# Tuning a nanobody against a Laribacter dehydratase

The starting design is a 118-residue nanobody modelled against a putative pterin-4-alpha-carbinolamine dehydratase from Laribacter.

Target sequence: MNPLVHQHCQTSAPPLTAADIHTLSLLVPAWKTDTGSLVRTFDFADYAATMAFAGAISWLAVRENHHPDLGIHFNRVVVHYSTHDAGGLTRNDFVCAAKLDLLYLL

Starting nanobody: EVQLVESGGRLVRTGGSLRLSCAASGSISSDTVVGWFRQAPGKEREVVALISLANGSAWHADFVKGRFTISRDNAKNTVYLQMNSLKPEDTAVYYCAALDYDTEEVYWGQGTQVTVSS

A model of the two together, with the target as the first chain:
């Protein structure tokens, strides 16, 4: 059970310490930390599936009011979560990453 | 334990309309996302539409552009897919699926066949 998926993004979240990032990263093992960002690549069979997932990401982003940066390619989406206002990673980034992992199982 | 049962799939002519139903037996939380998916022979399964049971917000794939509408009736524990202006390329088995964020469970229905003839 991943406790992050039961949570929701908050309008104000403080930046995380390195220890907090390490701990939270264990809950989203498919995601990598990269220079203040939480990053995962999602692969698809074709462009239609790729764009459908990008649309679903955008729908989740509106639902949580927390938006990733997306690299959209013909057969994959590279998702970057970070919290620009906090200058790095917050709990919100990890909450949304965990929810997106479950959405991908659909 | 939750089961999803699709219904309403049948043979229709091009230009026709059809409404699919996805009924859930059992208790699902309001923090649940329900989707319609389809799989045509020899093709990958693809997402058609998603809806949040919490607030009714919906998303539709571009290839159904205003022709299909997902909706919910929480009192009946049912999600619908209204399919208008049907085309032969809409022929597929249609599945509903639910992702319950409170339980972390994903449920799939068994599918209902939609066939659109010329």
């Amino acid at each position: 059970m991943n406790p992050l998926v039961h949570q929701h993004c908050q309008t104000s979240a403080p930046p995380l310490t390195a220890a907090d990032i390490h701990t939270l990263s264990l809950l989203v093992p498919a995601w990598k930390t990269d220079t203040g960002s939480l990053v995962r690549t999602f692969d698809f069979a074709d462009y239609a599936a790729t764009m459908a997932f990008a649309g679903a990401i955008s729908w989740l982003a509106v639902r949580e009011n927390h938006h990733p940066d997306l690299g959209i390619h013909f057969n994959r989406v590279v998702v970057h979560y970070s919290t620009h206002d906090a200058g790095g990673l917050t709990r919100n980034d990890f909450v949304c990453a965990a929810k997106l992992d479950l959405l991908y199982l659909l | 334990e939750v089961q999803l049962v699709e219904s309403g799939g049948r043979l229709v002519r091009t230009g026709g309309s059809l409404r699919l139903s996805c009924a859930a037996s059992g208790s699902i939380s309001s923090d649940t996302v329900v989707g319609w998916f389809r799989q045509a022979p020899g093709k990958e399964r693809e997402v058609v539409a998603l809806i949040s049971l919490a607030n009714g917000s919906a998303w539709h794939a571009d290839f159904v552009k205003g022709r299909f509408t997902i909706s919910r009736d929480n009192a009946k524990n049912t999600v619908y897919l209204q399919m208008n202006s049907l085309k032969p390329e809409d022929t597929a088995v249609y599945y509903c699926a639910a992702l319950d964020y409170d339980t972390e469970e994903v449920y799939w229905g068994q599918g209902t066949q939609v066939t659109v003839s010329s």

Numbering runs sequentially along each chain, without an antibody scheme. All structures are computer models, and binding effects are predicted from them rather than measured.

The nanobody's Val33, Leu50, Ser52 and Trp59 gather around the target's own Trp59, a helix residue to which binder Ser57 hydrogen-bonds. Nearby, binder Asp31 forms a salt bridge with target Arg63. Binder Phe37, Leu99 and Trp108 meet target Leu106, while CDR3 extends across target Leu102 to the target's N-terminus.

Every substitution is in the binder, and each design is built on and compared with the template, the best design so far.

## Val33→Ala, Ser52→Thr, Ala58→Val and Glu104→Asp

Is their predicted effect on affinity positive, negative or null?

Strongly negative. In the template, Val33 and Ser52 rest against target Trp59, Ala58 grazes it, and Glu104 hydrogen-bonds to the backbone of target Asn2. Shorter side chains at 33 and 104 may lose their reach, but the design has no reliable pose to confirm this.

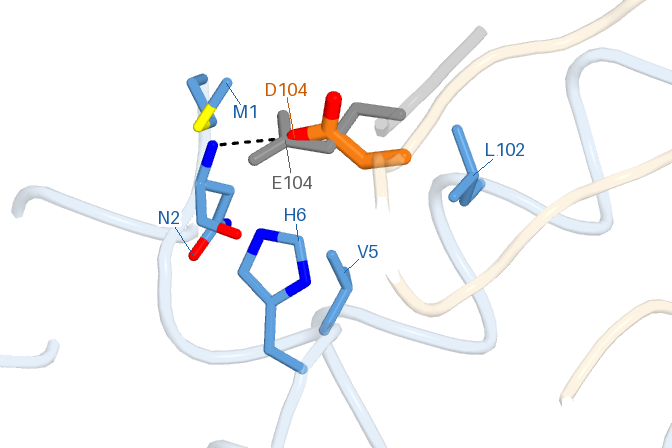
Glu104→Asp, with the old side chain gray, the new one orange, and target residues including Met1, Asn2 and Val5 blue. In every panel, a dashed line is a polar contact in that particular model; the text counts only contacts that most of the models share.

## Ile51→Leu, Ser57→Leu, Leu99→Phe and Tyr101→Ile

What is the computed verdict on these substitutions?

Unfavorable: predicted binding is much weaker, and the binder's placement is uncertain. Leucine and isoleucine cannot reproduce side-chain hydrogen bonds from Ser57 to target Trp59 or from Tyr101 to the backbone of target Lys99. Phe99 might also crowd target Leu102 and Leu106.

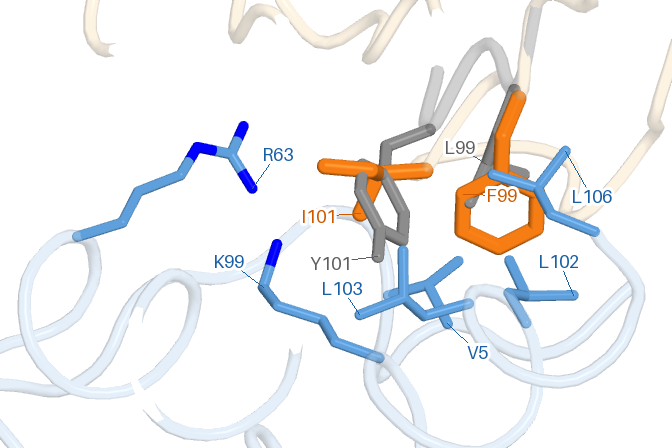
Tyr101→Ile and Leu99→Phe, overlaid on the template's pose near target Lys99, Leu102 and Leu106.

## Ser52→Met and Tyr101→Glu

Would you expect this pair to destabilise the complex?

No, the modelled complex is likely stabilised, and this design becomes the template. Met52 keeps serine's contact with target Trp59, perhaps offering the ring more nonpolar surface. Glu101 still meets target Leu102 but gives up Val5 and Lys99, and binder Asp31 loses its salt bridge, so the contacts alone do not explain the gain.

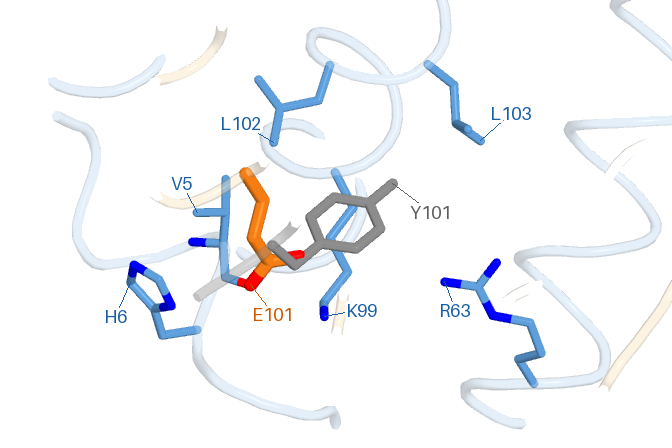
Tyr101→Glu beside target Val5, Lys99 and Leu102.

## Met52→Arg

Is this variant predicted to bind more tightly than the template?

No, computed binding is far weaker. Met52 in CDR2 lies against target Trp59, whereas the arginine design has no dependable pose. A positive charge so near target Arg63 is plausibly repelled.

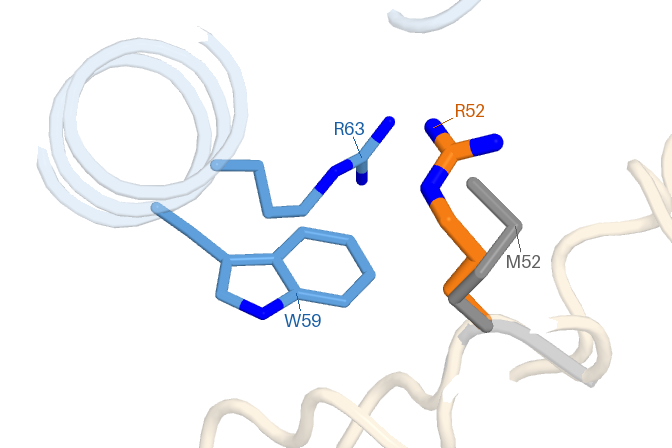
Met52→Arg, overlaid on the template's pose near target Trp59 and Arg63.

## Ala58→Ile and Glu101→Ser

Can these be regarded as beneficial for engaging the target?

No, they are predicted to be highly detrimental. Isoleucine adds bulk where Ala58 only brushes target Trp59, and serine may be too short to keep Glu101's contact with target Leu102. Without a trustworthy pose, either explanation is tentative.

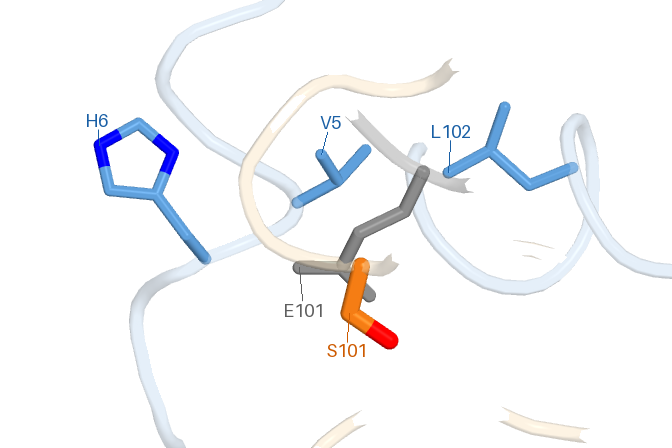
Glu101→Ser beside target Val5, His6 and Leu102.

## Leu50→Ile, Met52→Ile, Ala58→Ile and Trp59→Thr

Do these CDR2 substitutions leave binding intact?

No, they severely impair predicted binding, and no clear pose emerges. Binder Trp59 covers target Ala52, Gly55 and Trp59 and hydrogen-bonds to the Gly55 backbone. Such small helix residues leave room for a broad ring, which threonine probably cannot replace. The isoleucines may also disturb the fit around target Trp59.

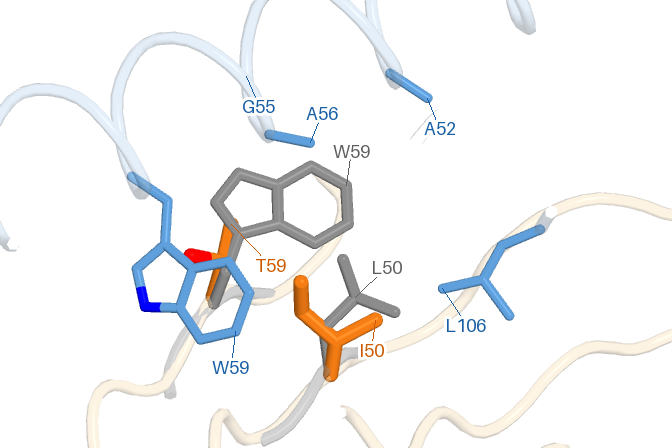
Trp59→Thr and Leu50→Ile, overlaid on the template's pose near target Ala52, Gly55 and Trp59.

## Met52→Asp, Glu101→Lys, Asp102→Glu and Val106→Ala

Does this set raise predicted affinity, lower it or leave it alone?

It lowers it sharply. In the template, these positions meet target Trp59, Leu102, His6 and the Leu105–Leu106 pair, respectively. Charge or size changes across the interface, and the design cannot be placed reliably, so the cause is unresolved.

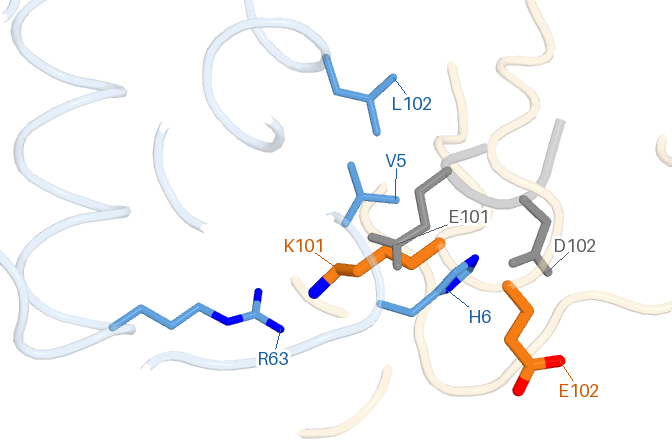
Glu101→Lys and Asp102→Glu beside target Val5, His6 and Leu102.

## Ala54→Glu

What is the verdict on this CDR2 substitution?

Favorable: predicted binding is stronger, and Glu54 joins the template. Neither residue holds a consistent target contact, while binder Val33 lets go of target Trp59 and binder Glu104 releases target Met1 and Asn2. Longer-range attraction to target Arg63 is possible, but the contacts do not account for the improvement.

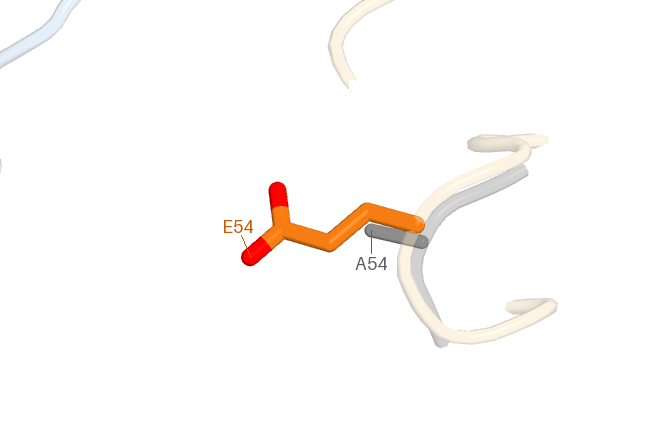
Ala54→Glu, with no target residue close enough to draw.

## Leu50→Tyr and Glu104→Tyr

Would you expect these tyrosines to destabilise the complex?

Yes, a large loss of stability is predicted, with no settled pose. Leu50 sits against target Trp59 and Glu104 against target Leu102, and either site may lack room for a rigid ring.

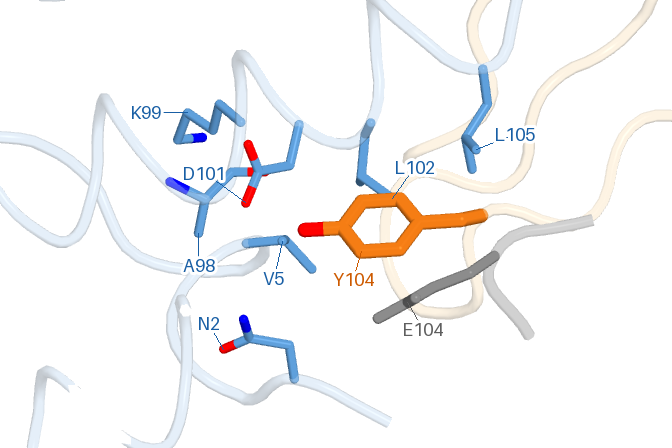
Glu104→Tyr, overlaid on the template's pose near target Asn2, Val5 and Leu102.

## Met52→Arg alongside Glu54

With Glu54 present, is the arginine variant predicted to bind more tightly than the template?

No, computed binding is again far weaker and the pose uncertain. Met52 only skims target Trp59 and Arg63 in this template, which suggests that arginine's charge or bulk matters more than the loss of methionine's contacts.

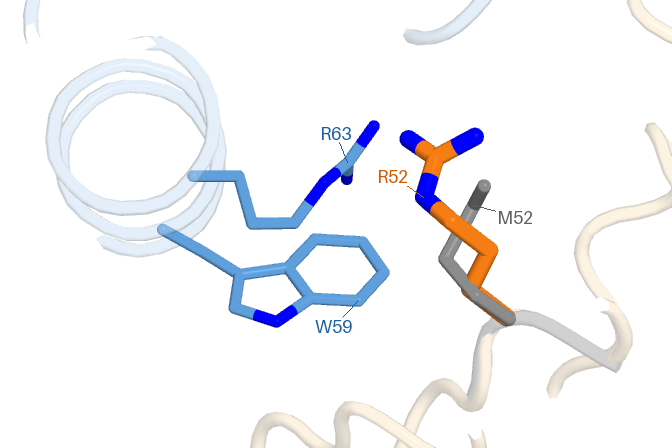
Met52→Arg, superimposed on the template's pose beside target Trp59 and Arg63.

## Trp59→Asn and Leu99→Tyr

Can this pair be considered helpful for engaging the target?

No, it is predicted to be very harmful. Asparagine removes the ring spanning target Ala52, Gly55 and Trp59, while tyrosine brings bulk and a hydroxyl to where Leu99 nestles among target Leu102, Leu105 and Leu106. Both could spoil hydrophobic packing, though there is no reliable pose to check.

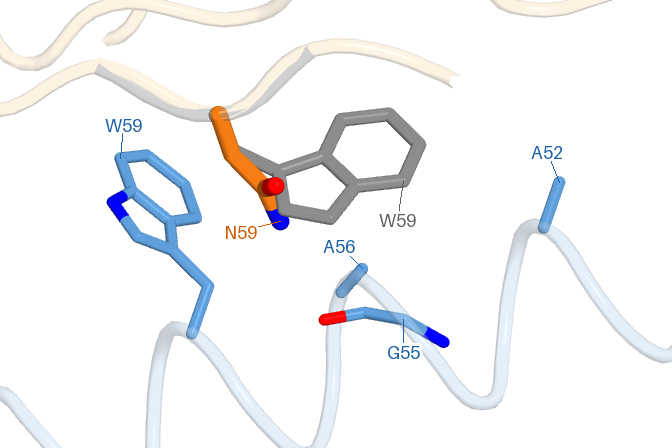
Trp59→Asn, overlaid on the template's pose near target Ala52, Gly55 and Trp59.

## Ser57→Asp and Glu104→Asp

Do these aspartates leave binding intact?

No, predicted binding falls steeply and the arrangement becomes unclear. Asp57 may put an unwelcome charge where serine hydrogen-bonds to target Trp59, and Asp104 may fall short of target Leu102, which glutamate reaches.

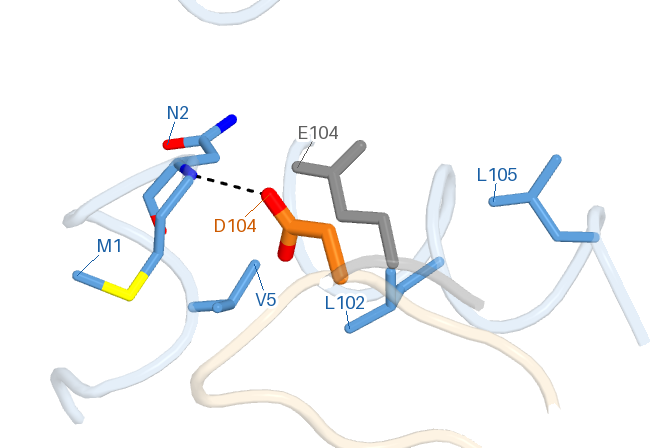
Glu104→Asp beside target Met1, Asn2 and Leu102.

## Asp31→Leu, Val33→Ile, Glu105→Lys and Val106→Ala

Is the computed effect on affinity positive, negative or null?

Strongly positive, and all four enter the template. In CDR1, Ile33 presses against target Trp59, which valine had only grazed, while Leu31 has no lasting contact. In CDR3, Lys105 brushes target Leu105, and Ala106 keeps that leucine but releases target Leu106.

Elsewhere, binder Leu99 gains target Leu103 and binder Glu101 hydrogen-bonds to target His6, although Glu101 and Glu104 both leave target Leu102. A larger residue at 33 and a smaller one at 106 may seat the binder better, but no substitution can take the credit alone.

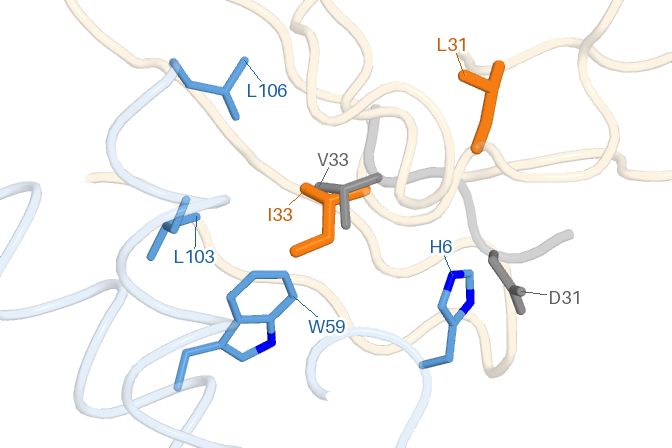
Val33→Ile and Asp31→Leu with target His6, Trp59, Leu103 and Leu106.

## Met52→Asp, Asn55→Asp, Glu101→Lys and Asp102→Glu

What is the verdict on this group?

Indifferent: predicted binding hardly changes, and the template stays. Asp52 keeps target Trp59 and trades contact with target Leu60 for a salt bridge to Arg63, which Asp55 only skims. Lys101 and Glu102 touch target His6 but lose their predecessors' hydrogen bonds, so gains and losses may cancel. Three of these substitutions appeared in an earlier, much poorer design, suggesting that context matters.

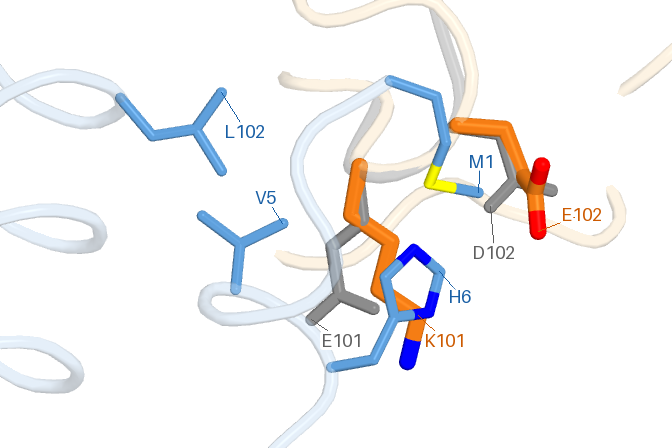
Glu101→Lys and Asp102→Glu beside target Met1, Val5 and His6.

## Lys105→Glu

Would you expect this reversal to destabilise the complex?

No, predicted stability stays about the same, and the template keeps Lys105. Either residue makes only glancing contact with target Leu105, which probably explains why charge matters little here.

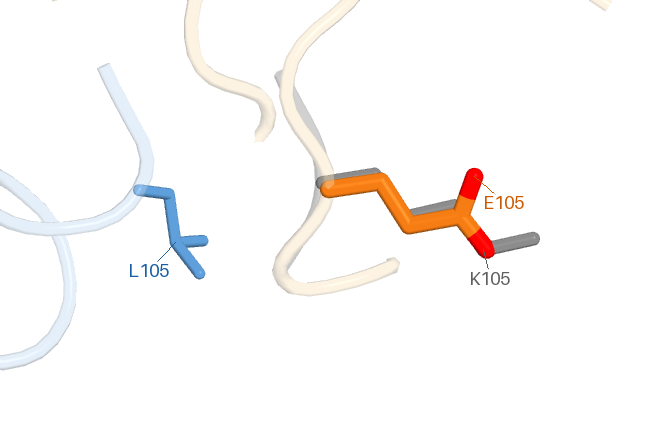
Lys105→Glu beside target Leu105.

## Asn55→Asp and Ala106→Tyr

Is this design predicted to bind more tightly than the template?

No, computed binding is far weaker. Asp55 turns a faint contact with target Arg63 into a salt bridge, Tyr106 adds target Leu106, and binder Trp59 gains target Ala56. However, binder Ile33, Leu99 and Trp108 lose target Trp59, Leu103 and Leu106, respectively. Since Asp55 was tolerated in another combination, the likelier cause is tyrosine's bulk shifting the interface.

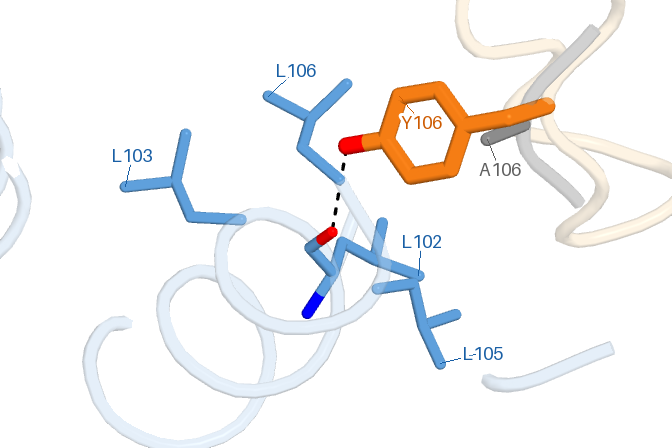
Ala106→Tyr beside target Leu102, Leu103, Leu105 and Leu106.

## The resulting nanobody

The best design carries Asp31→Leu, Val33→Ile, Ser52→Met, Ala54→Glu, Tyr101→Glu, Glu105→Lys and Val106→Ala. It is predicted to bind far better than the start, with a confidently modelled interface.

Final sequence: EVQLVESGGRLVRTGGSLRLSCAASGSISSLTIVGWFRQAPGKEREVVALIMLENGSAWHADFVKGRFTISRDNAKNTVYLQMNSLKPEDTAVYYCAALDEDTEKAYWGQGTQVTVSS

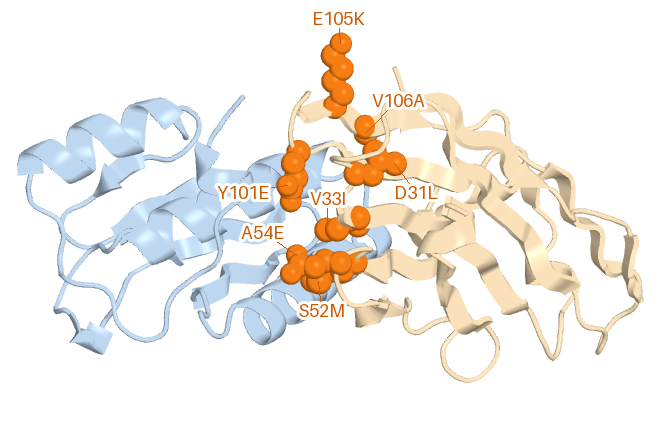
The whole final complex, with the target pale blue, the binder pale orange and side chains that differ from the start as orange spheres.

## What does this target want from a binder?

The predictions favor a hydrophobic collar around target Trp59, made of binder Ile33, Leu50, Met52 and Trp59, with a small hydrogen-bonding serine at 57. The target's C-terminal leucines suit binder Leu99, the framework aromatics Phe37 and Trp108, and a small residue at 106.

Acidic side chains line the edges. In the final model, binder Glu54 pairs with target Arg63, Glu101 and Asp102 hydrogen-bond to target His6, and Glu104 holds the backbone of target Met1 and Asn2. Charge seems negotiable at binder 101 and unimportant at 105.

The predictions argue most clearly against arginine at binder 52. With less certainty, because these substitutions came in groups, they also disfavor shrinking binder Trp59, replacing Ser57 or Glu104, enlarging Ala58, and placing aromatic rings at 50, 99 or 106.